Mutating a minibinder against the flagellar export chaperone FliS

The target is the bacterial flagellar export chaperone FliS: MVPNQARDIYGHLESQTKIHPVKLIHMLFERVLIHLDHAEEGIRENSPRKRGENLGKAVAIISELNGSVSRDDKSEAALFLRGLYEAILVELPKVSVNNDTRILQRSREYIEKLKEVWEQTAMVENGLECRSKNKGENLRSIPGKEKGFAPESSSRKLSFSI

The starting minibinder is: DEEEEEEEEDEGDDAEARFAIALLALLFEPLRSLFRSGSSAAVIRRIVRRARRFIDSIMEHRKLSPRSARKLRALRKRYRELGEEVEAAE

Backbone model:
């Protein structure tokens, strides 16, 4: 595995383009779902390696999502989201012991619901806010200054429409 | 100046309520189902307590549309009943 060089290569090809934080979070949800599907597939194929590698990757991404919620954010929204991520992180390792695909299915459902909420709220809001787009709708400036958190709208809790 | 303008005109408060409504509504059945599985009662209890505080915080500190207020009251009742069920199971 060559993590740093692989990232650098793709970063240079896209040259200085940064992924919007809202899109990044959505991509992470999608990747978790893929890994959960592949882990389930590994169980059905009797492949402990496929199961373990994909479970590990799913856990790592969920841990990163959990960590991306600001530690200083004491809002009830942040606490609730961290609790959900913690619940998933408690459940998924059990699959390595018992091959219980119901745990995978429940964890998958949690992530899918989070993704749906993200699509219905944060992604819509950023698409409607004239993201330097032709929309022309002024719901207010989208200047969210101190952000880059998932879900940042709740982290911003102050005023996102200044 | 800007604070008054933001508070009065912005639908930002209702946008947060809509986010909360979507999140809490979609997660209610998965949480209840996990409780019924029996193996994570302490974790579920904590999550449900946080959900109840989340609802209360929005209703106490935000100006809500009548529609959002109605939906949040319904969710508040559902999560309270689930919370009482989870607490009684101990």
């Amino acid at each position: 595995m060559v993590p740093n060089q692989a990232r650098d290569i793709y970063g240079h090809l896209e040259s200085q383009t940064k992924i919007h934080p809202v899109k990044l979070i959505h991509m992470l949800f999608e990747r978790v779902l893929i890994h959960l599907d592949h882990a389930e597939e590994g169980i059905r194929e009797n492949s402990p390696r496929k199961r373990g590698e994909n479970l590990g990757k799913a856990v790592a991404i969920i841990s990163e999502l959990n960590g991306s919620v600001s530690r200083d954010d004491k809002s009830e929204a942040a606490l609730f989201l961290r609790g959900l991520y913690e619940a998933i992180l408690v459940e998924l390792p059990k699959v390595s012991v018992n091959n219980d695909t119901r745990i995978l299915q429940r964890s998958r459902e949690y992530i899918e619901k989070l993704k749906e909420v993200w699509e219905q709220t944060a992604m819509v809001e950023n698409g409607l806010e004239c993201r330097s787009k032709n929309k022309g709708e002024n719901l207010r400036s989208i200047p969210g200054k101190e952000k880059g958190f998932a879900p940042e709208s709740s982290s911003r809790k102050l005023s996102f429409s200044i | 100046d800007e604070e008054e303008e933001e508070e009065e005109e912005d639908e930002g408060d209702d946008a947060e309520a809509r986010f909360a409504i979507a999140l809490l509504a979609l997660l209610f059945e998965p949480l209840r189902s996990l409780f019924r599985s029996g193996s994570s009662a302490a974790v579920i209890r904590r999550i449900v307590r946080r959900a109840r505080r989340f609802i209360d915080s929005i209703m106490e500190h935000r100006k809500l549309s009548p529609r959002s207020a109605r939906k949040l009251r319904a969710l508040r009742k559902r999560y309270r009943e689930l919370g009482e069920e989870v607490e009684a199971a101990e």

All structures and binding outcomes here are predictions, with no affinity measurements behind them.

The first trial is Leu27Gln, and the predicted effect is negative. In the template, the best design so far, Leu27 on the binder's first helix lies against the target's Phe80, Leu84, Tyr110 and Lys113. The variant cannot be placed with confidence, probably because a polar amide is poorly suited to this largely hydrophobic patch.

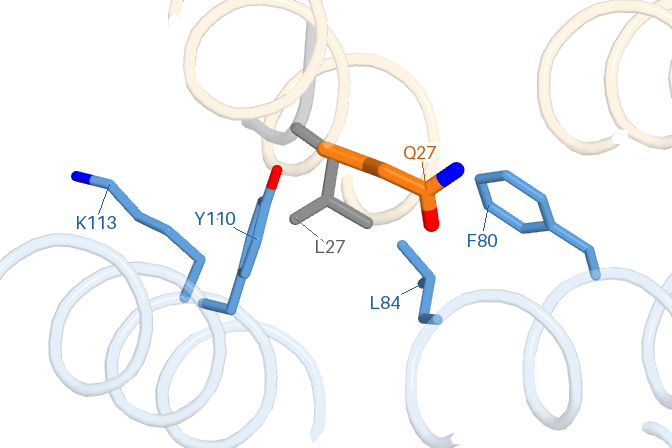
Leu27Gln is overlaid on the earlier pose near target Phe80, Leu84, Tyr110 and Lys113, with the old side chain gray, the new one orange and target residues blue. The close-ups each come from a single predicted structure, whose polar contacts are dashed; only those that persist from model to model count as bonds in the text.

Asp10Glu/Leu26Lys ranks about level with the template. Binder position 10 is in a loop and makes no lasting contact either way. On the first helix, Lys26 keeps the leucine's contact with target Lys113, reaches Val117 and forms a salt bridge to Glu116. The pose moves, however: binder Leu23 gains target Leu114, while Leu27 loses Leu84 and Leu34 loses Tyr110. The gains and losses may cancel.

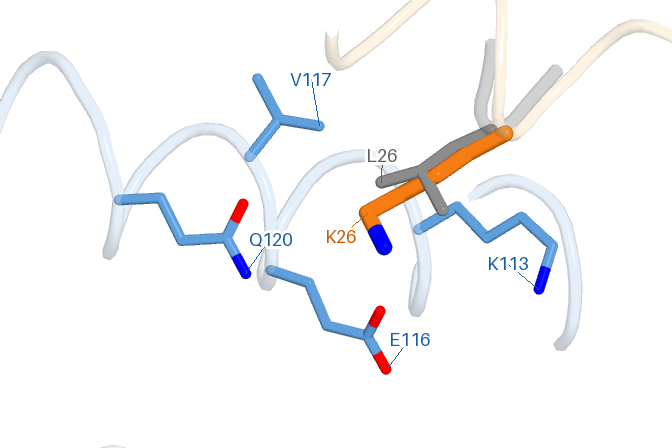
Leu26Lys is shown with target Lys113, Glu116, Val117 and Gln120.

Ala22Ile leaves the ranking essentially unchanged. The larger side chain on the first helix still meets target Val117 and adds Gln120, but the binder shifts and its Ser40 loses a hydrogen bond to target Glu91. There seems to be room here for bulk, without a net reward.

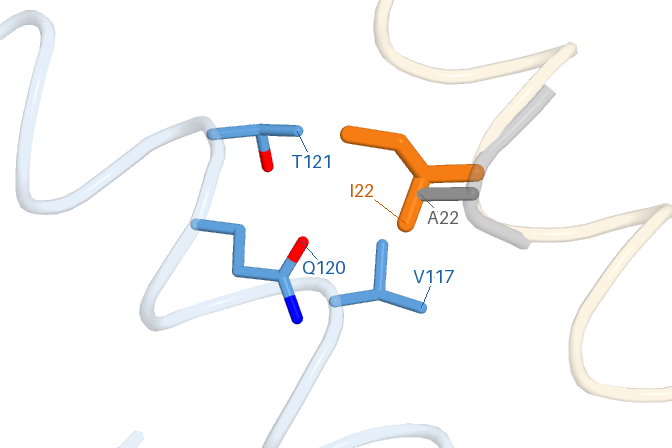
Ala22Ile is shown with target Val117, Gln120 and Thr121.

With Leu23Lys/Leu26Val, the modelled interface deteriorates. Binder Leu23 rests on target Phe80 and Val117, and Leu26 on Lys113, but the variant has no reliable pose. Burying a lysine's charge against hydrophobic residues is the likelier problem, although the valine's share cannot be separated out.

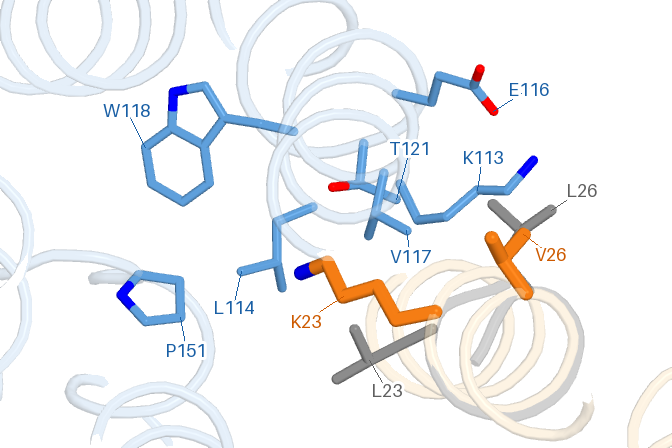
Leu23Lys/Leu26Val is overlaid on the earlier pose near target Lys113, Leu114, Val117 and Trp118.

Glu6Met/Phe54His ranks lower. The binder's loop residue Glu6 has no stable partner, whereas Phe54, on its second helix, covers target Glu76, Ala77 and Phe80. The variant's placement is uncertain. A smaller, more polar histidine plausibly makes a poorer neighbour for Phe80, but both mutations remain suspects.

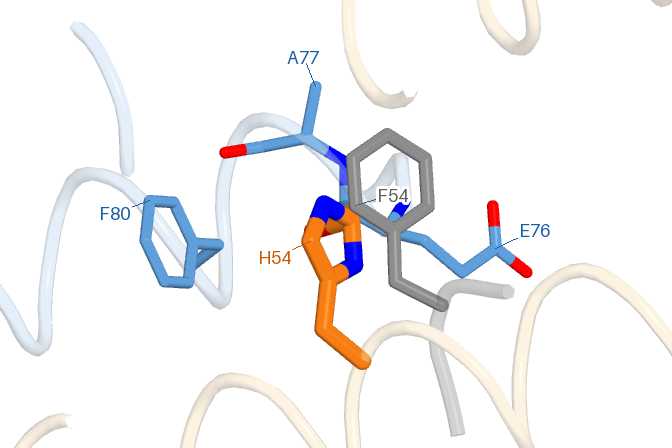
Phe54His is shown with target Glu76, Ala77 and Phe80.

For Glu6Asp, the predicted effect is neutral. The pose shifts, but neither acid holds on to the target. That fits a loop position outside the interface and points, indirectly, to Phe54His as the cause of the preceding loss.

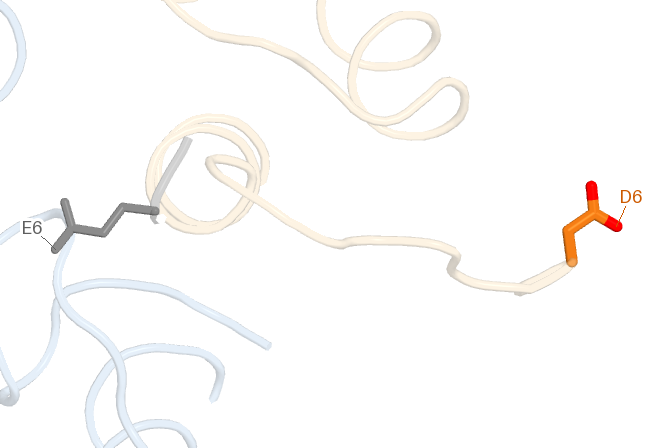
Glu6Asp is shown with the old binder overlaid on the new pose and no target residue near enough to draw.

Leu23Met/Ile47Trp ranks worse than the template. Binder Leu23 normally contacts target Phe80 and Val117, while Ile47, on the second helix, fits against Phe80, Gly83 and Leu84. No dependable pose emerges, even though both replacements are hydrophobic. Tryptophan may be too large to sit so close to the target helix, and methionine may fit less neatly than leucine.

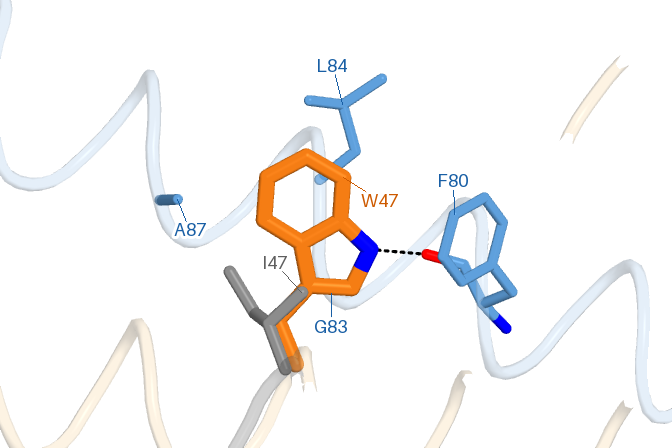
Ile47Trp is shown with target Phe80, Gly83, Leu84 and Ala87.

With Leu26Asn/Ser33Asp, the modelled interface improves, and this variant becomes the template. Both sites are on the binder's first helix. Asn26 retains the contact with target Lys113, and Asp33 just grazes Arg106, where serine had no consistent partner. The pose shifts and binder Ile47 loses target Leu84. An acid near an arginine could help, but these contacts do not really explain the gain or assign it to either mutation.

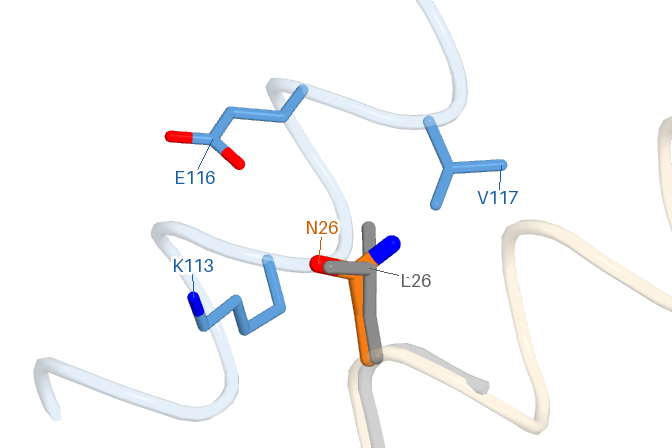
Leu26Asn is shown with target Lys113, Glu116 and Val117.

Leu34Asp has a large positive predicted effect and is carried forward. In the template, this first-helix leucine sits against target Glu91, Arg106 and Tyr110, a site full of polar groups it cannot satisfy. Aspartate stays against Arg106 and Tyr110, now making a salt bridge to the arginine and a hydrogen bond to the tyrosine. Binder Ser39 also gains a hydrogen bond to Arg106, and Ile47 recovers target Leu84. The gain belongs to this single mutation, most likely because a short carboxylate complements both side chains at once.

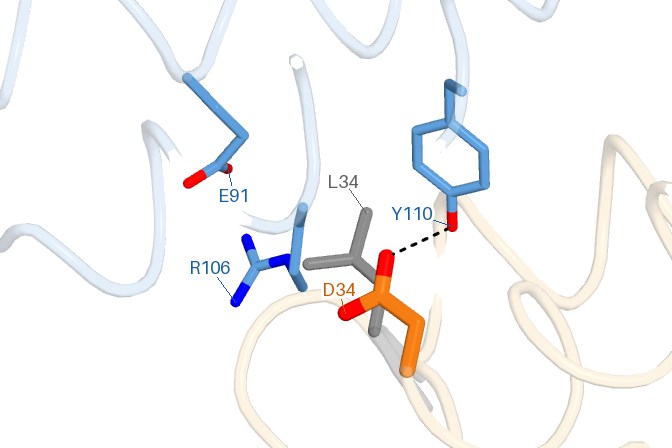
Leu34Asp is shown with target Glu91, Arg106 and Tyr110.

Ala15Pro/Ala22Ile makes no appreciable difference to the ranking. As the pose shifts, position 15, early in the binder's first helix, swaps a glancing contact with target Glu125 for one with Asn4. Ile22 again adds target Gln120 to Val117, and again the extra reach brings no evident benefit.

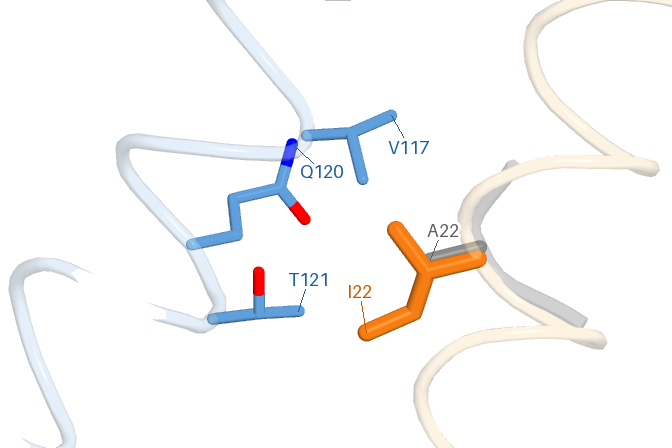
Ala22Ile is shown near target Val117, Gln120 and Thr121, with the old binder overlaid on the new pose.

The predicted effect of Glu9Leu is negligible. The binder moves, but neither side chain at this loop position engages the target steadily, so the added hydrophobic surface presumably has nothing to settle against.

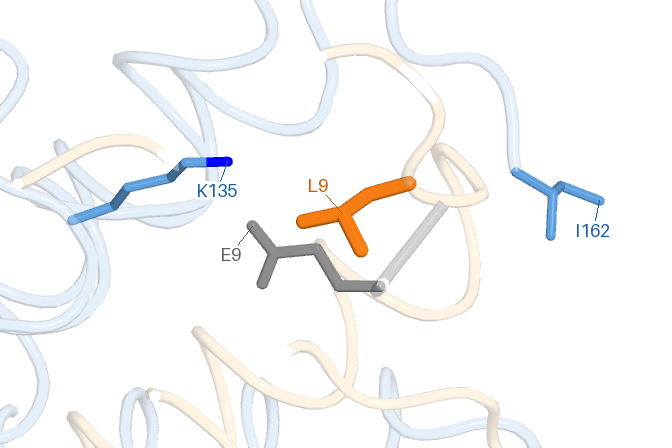
Glu9Leu is shown with target Lys135 and Ile162.

Leu27Tyr/Val43Phe ranks far lower. Binder Leu27 contacts target Phe80 and Leu84 in this template. Tyrosine keeps those, extends to Tyr110, Lys113 and Leu114, and hydrogen bonds to the backbone of Tyr110 and Leu114. On the second helix, Phe43 meets only target Ala87, as valine does. A richer set of contacts evidently need not mean a better fit: either ring could be crowding the interface, and the trial does not tell us which.

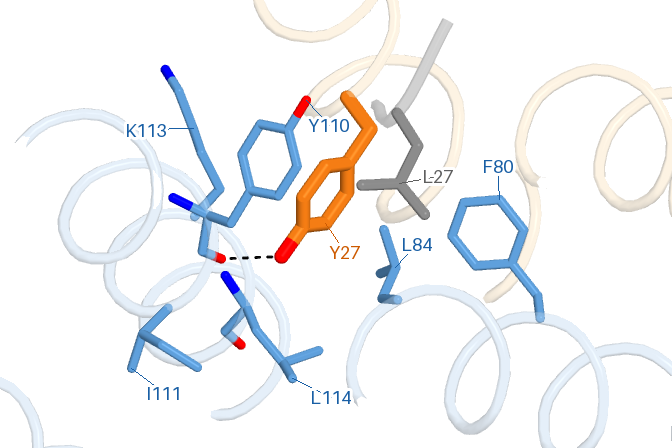
Leu27Tyr is shown with target Phe80, Leu84, Tyr110, Lys113 and Leu114.

The modelled interface deteriorates with Leu23Ile. Leucine here lies on target Phe80 and Leu81; isoleucine keeps Phe80 but trades Leu81 for Leu114 and Val117, and binder Leu27 loses target Leu84. Since the two side chains match in size and hydrophobicity, shape is the likely issue, with branching next to the backbone disturbing the packing. The earlier variants carrying lysine or methionine here also fit a preference for leucine.

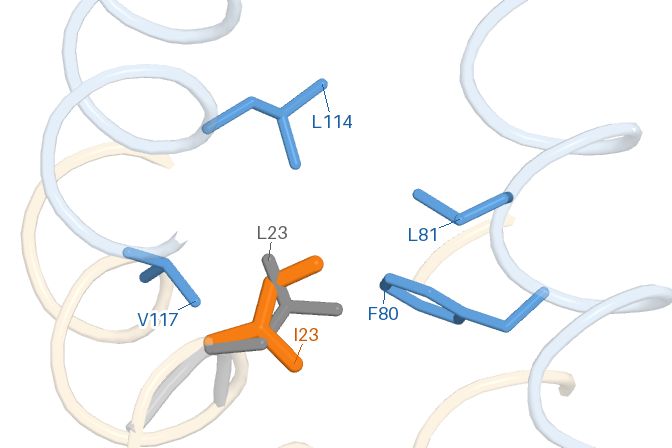
Leu23Ile is shown near target Phe80, Leu81, Leu114 and Val117, with the old binder overlaid on the new pose.

Ala15Pro/Leu31Ile ranks higher and takes over as the template. Pro15 only brushes target Glu125, like the alanine. Further along the first helix, Leu31 contacts just target Tyr110, whereas Ile31 also reaches Phe80 and Leu84. Binder Leu27 gains target Lys113 and Ser37 gains Arg106, although Ser39 loses its hydrogen bond to Arg106 and Asp33 comes near the like-charged target Glu109. Fuller hydrophobic packing by Ile31 is the natural reading, especially as the earlier proline variant was neutral, but no trial tests it alone.

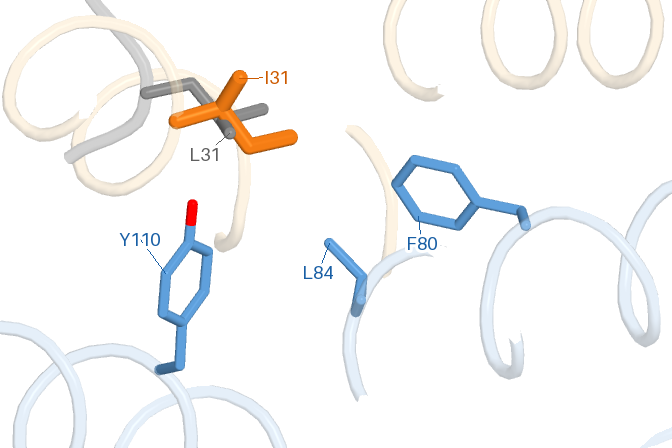
Leu31Ile is shown with target Phe80, Leu84 and Tyr110.

Ser37Ala/Arg50Lys ranks much the same as the template. Ala37, on the first helix, still touches target Arg106. On the second, Lys50 keeps the packing against target Leu79 and Phe80 but lacks the arginine's hydrogen bond to the Leu79 backbone, and binder Phe19 picks up target Ile9. Neither the serine hydroxyl nor that hydrogen bond appears essential.

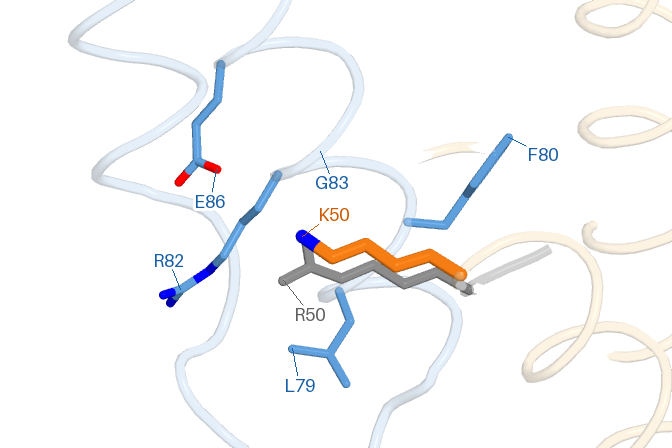
Arg50Lys is shown with target Leu79, Phe80, Arg82, Gly83 and Glu86.

For Phe19Ala/Pro30Leu, the predicted effect is strongly negative. Phe19, on the first helix, spans target Val117, Trp118 and Thr121, and alanine reaches only Thr121. Leu30 keeps the proline's partners, target Glu109 and Tyr110. The pose shifts, and although binder Ser39 regains its bond to target Arg106, Asn26 loses Lys113, Leu27 loses Leu84 and Ile31 loses Phe80. Removing an aromatic anchor probably loosens the whole helix, though replacing the proline could also alter its shape.

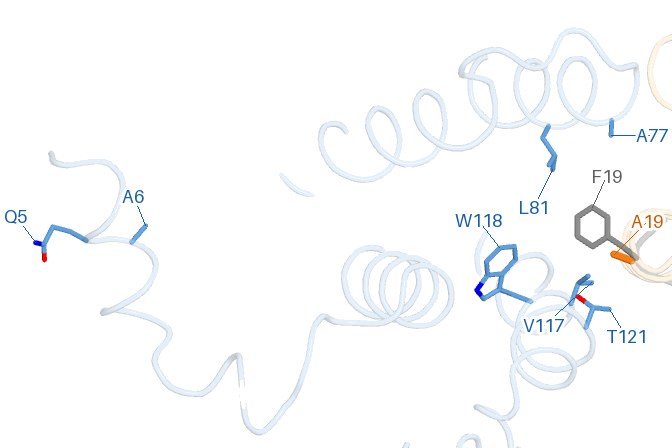
Phe19Ala is shown with target Leu81, Val117, Trp118 and Thr121.

Arg50Leu/Arg62Glu leaves the modelled interface about as good as before. Binder position 62 is in a loop, free of steady contacts with either charge. Leu50 packs against target Leu79 and Phe80 without the backbone hydrogen bond. Binder Phe19 gains target Leu81, Ile47 gains Ala87 and Ser39 bonds to Arg106, while Leu27 loses Lys113 and Ile31 loses Phe80 and Leu84. As with lysine, nonpolar packing seems sufficient at position 50. The unchanged ranking also cautions against leaning too hard on Ile31's added contacts.

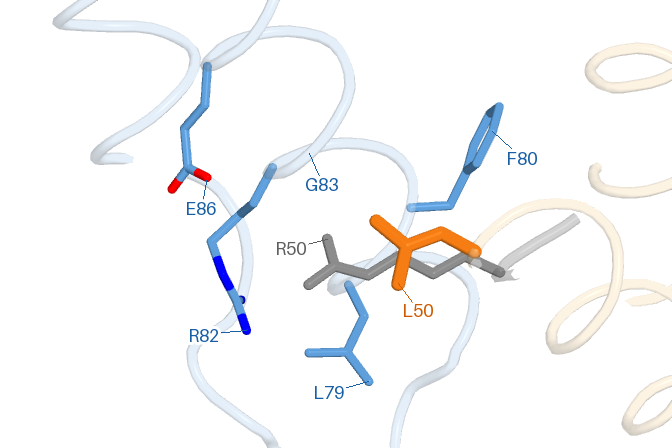
Arg50Leu is shown with target Leu79, Phe80, Arg82, Gly83 and Glu86.

The best design overall carries Ala15Pro/Leu26Asn/Leu31Ile/Ser33Asp/Leu34Asp, has a confidently predicted interface and ranks far above the start. Its sequence is: DEEEEEEEEDEGDDPEARFAIALLANLFEPIRDDFRSGSSAAVIRRIVRRARRFIDSIMEHRKLSPRSARKLRALRKRYRELGEEVEAAE

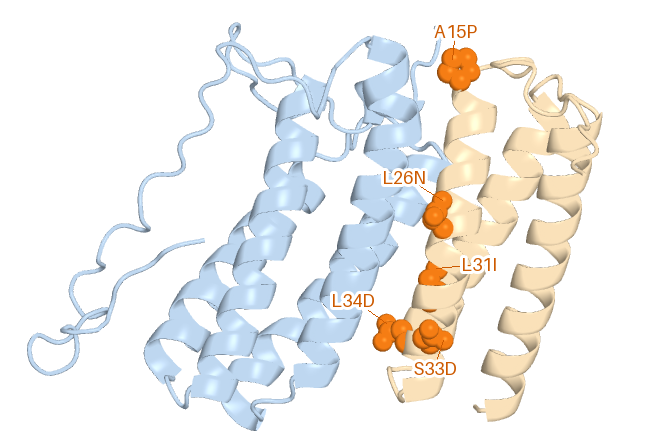
The final complex is shown with the target pale blue, the binder pale orange and the side chains that differ from the start as orange spheres.

Against FliS, the predictions favor a closely fitted hydrophobic core with a specific polar edge. The core centres on target Phe80, Leu84 and Tyr110, covered by binder Leu23, Leu24, Leu27, Ile31 and Ile47, with Phe54 also on Phe80. These positions appear to want mid-sized aliphatic side chains, leucine in particular at 23, and a nonpolar ring at 54. At one end, binder Phe19 supplies a large aromatic surface for target Val117, Trp118 and Thr121. At the other, the clearest gain comes from aspartate at binder position 34, paired with target Arg106 and Tyr110.

Binder positions 22, 26, 37 and 50 tolerate the substitutions seen in the level or improved variants, and the loop positions tested offer no apparent gain. The predictions argue against polar or charged side chains in the core and, less certainly because the mutations came in pairs, against bulky rings at binder positions 27, 43 and 47, or giving up Phe19 and Pro30.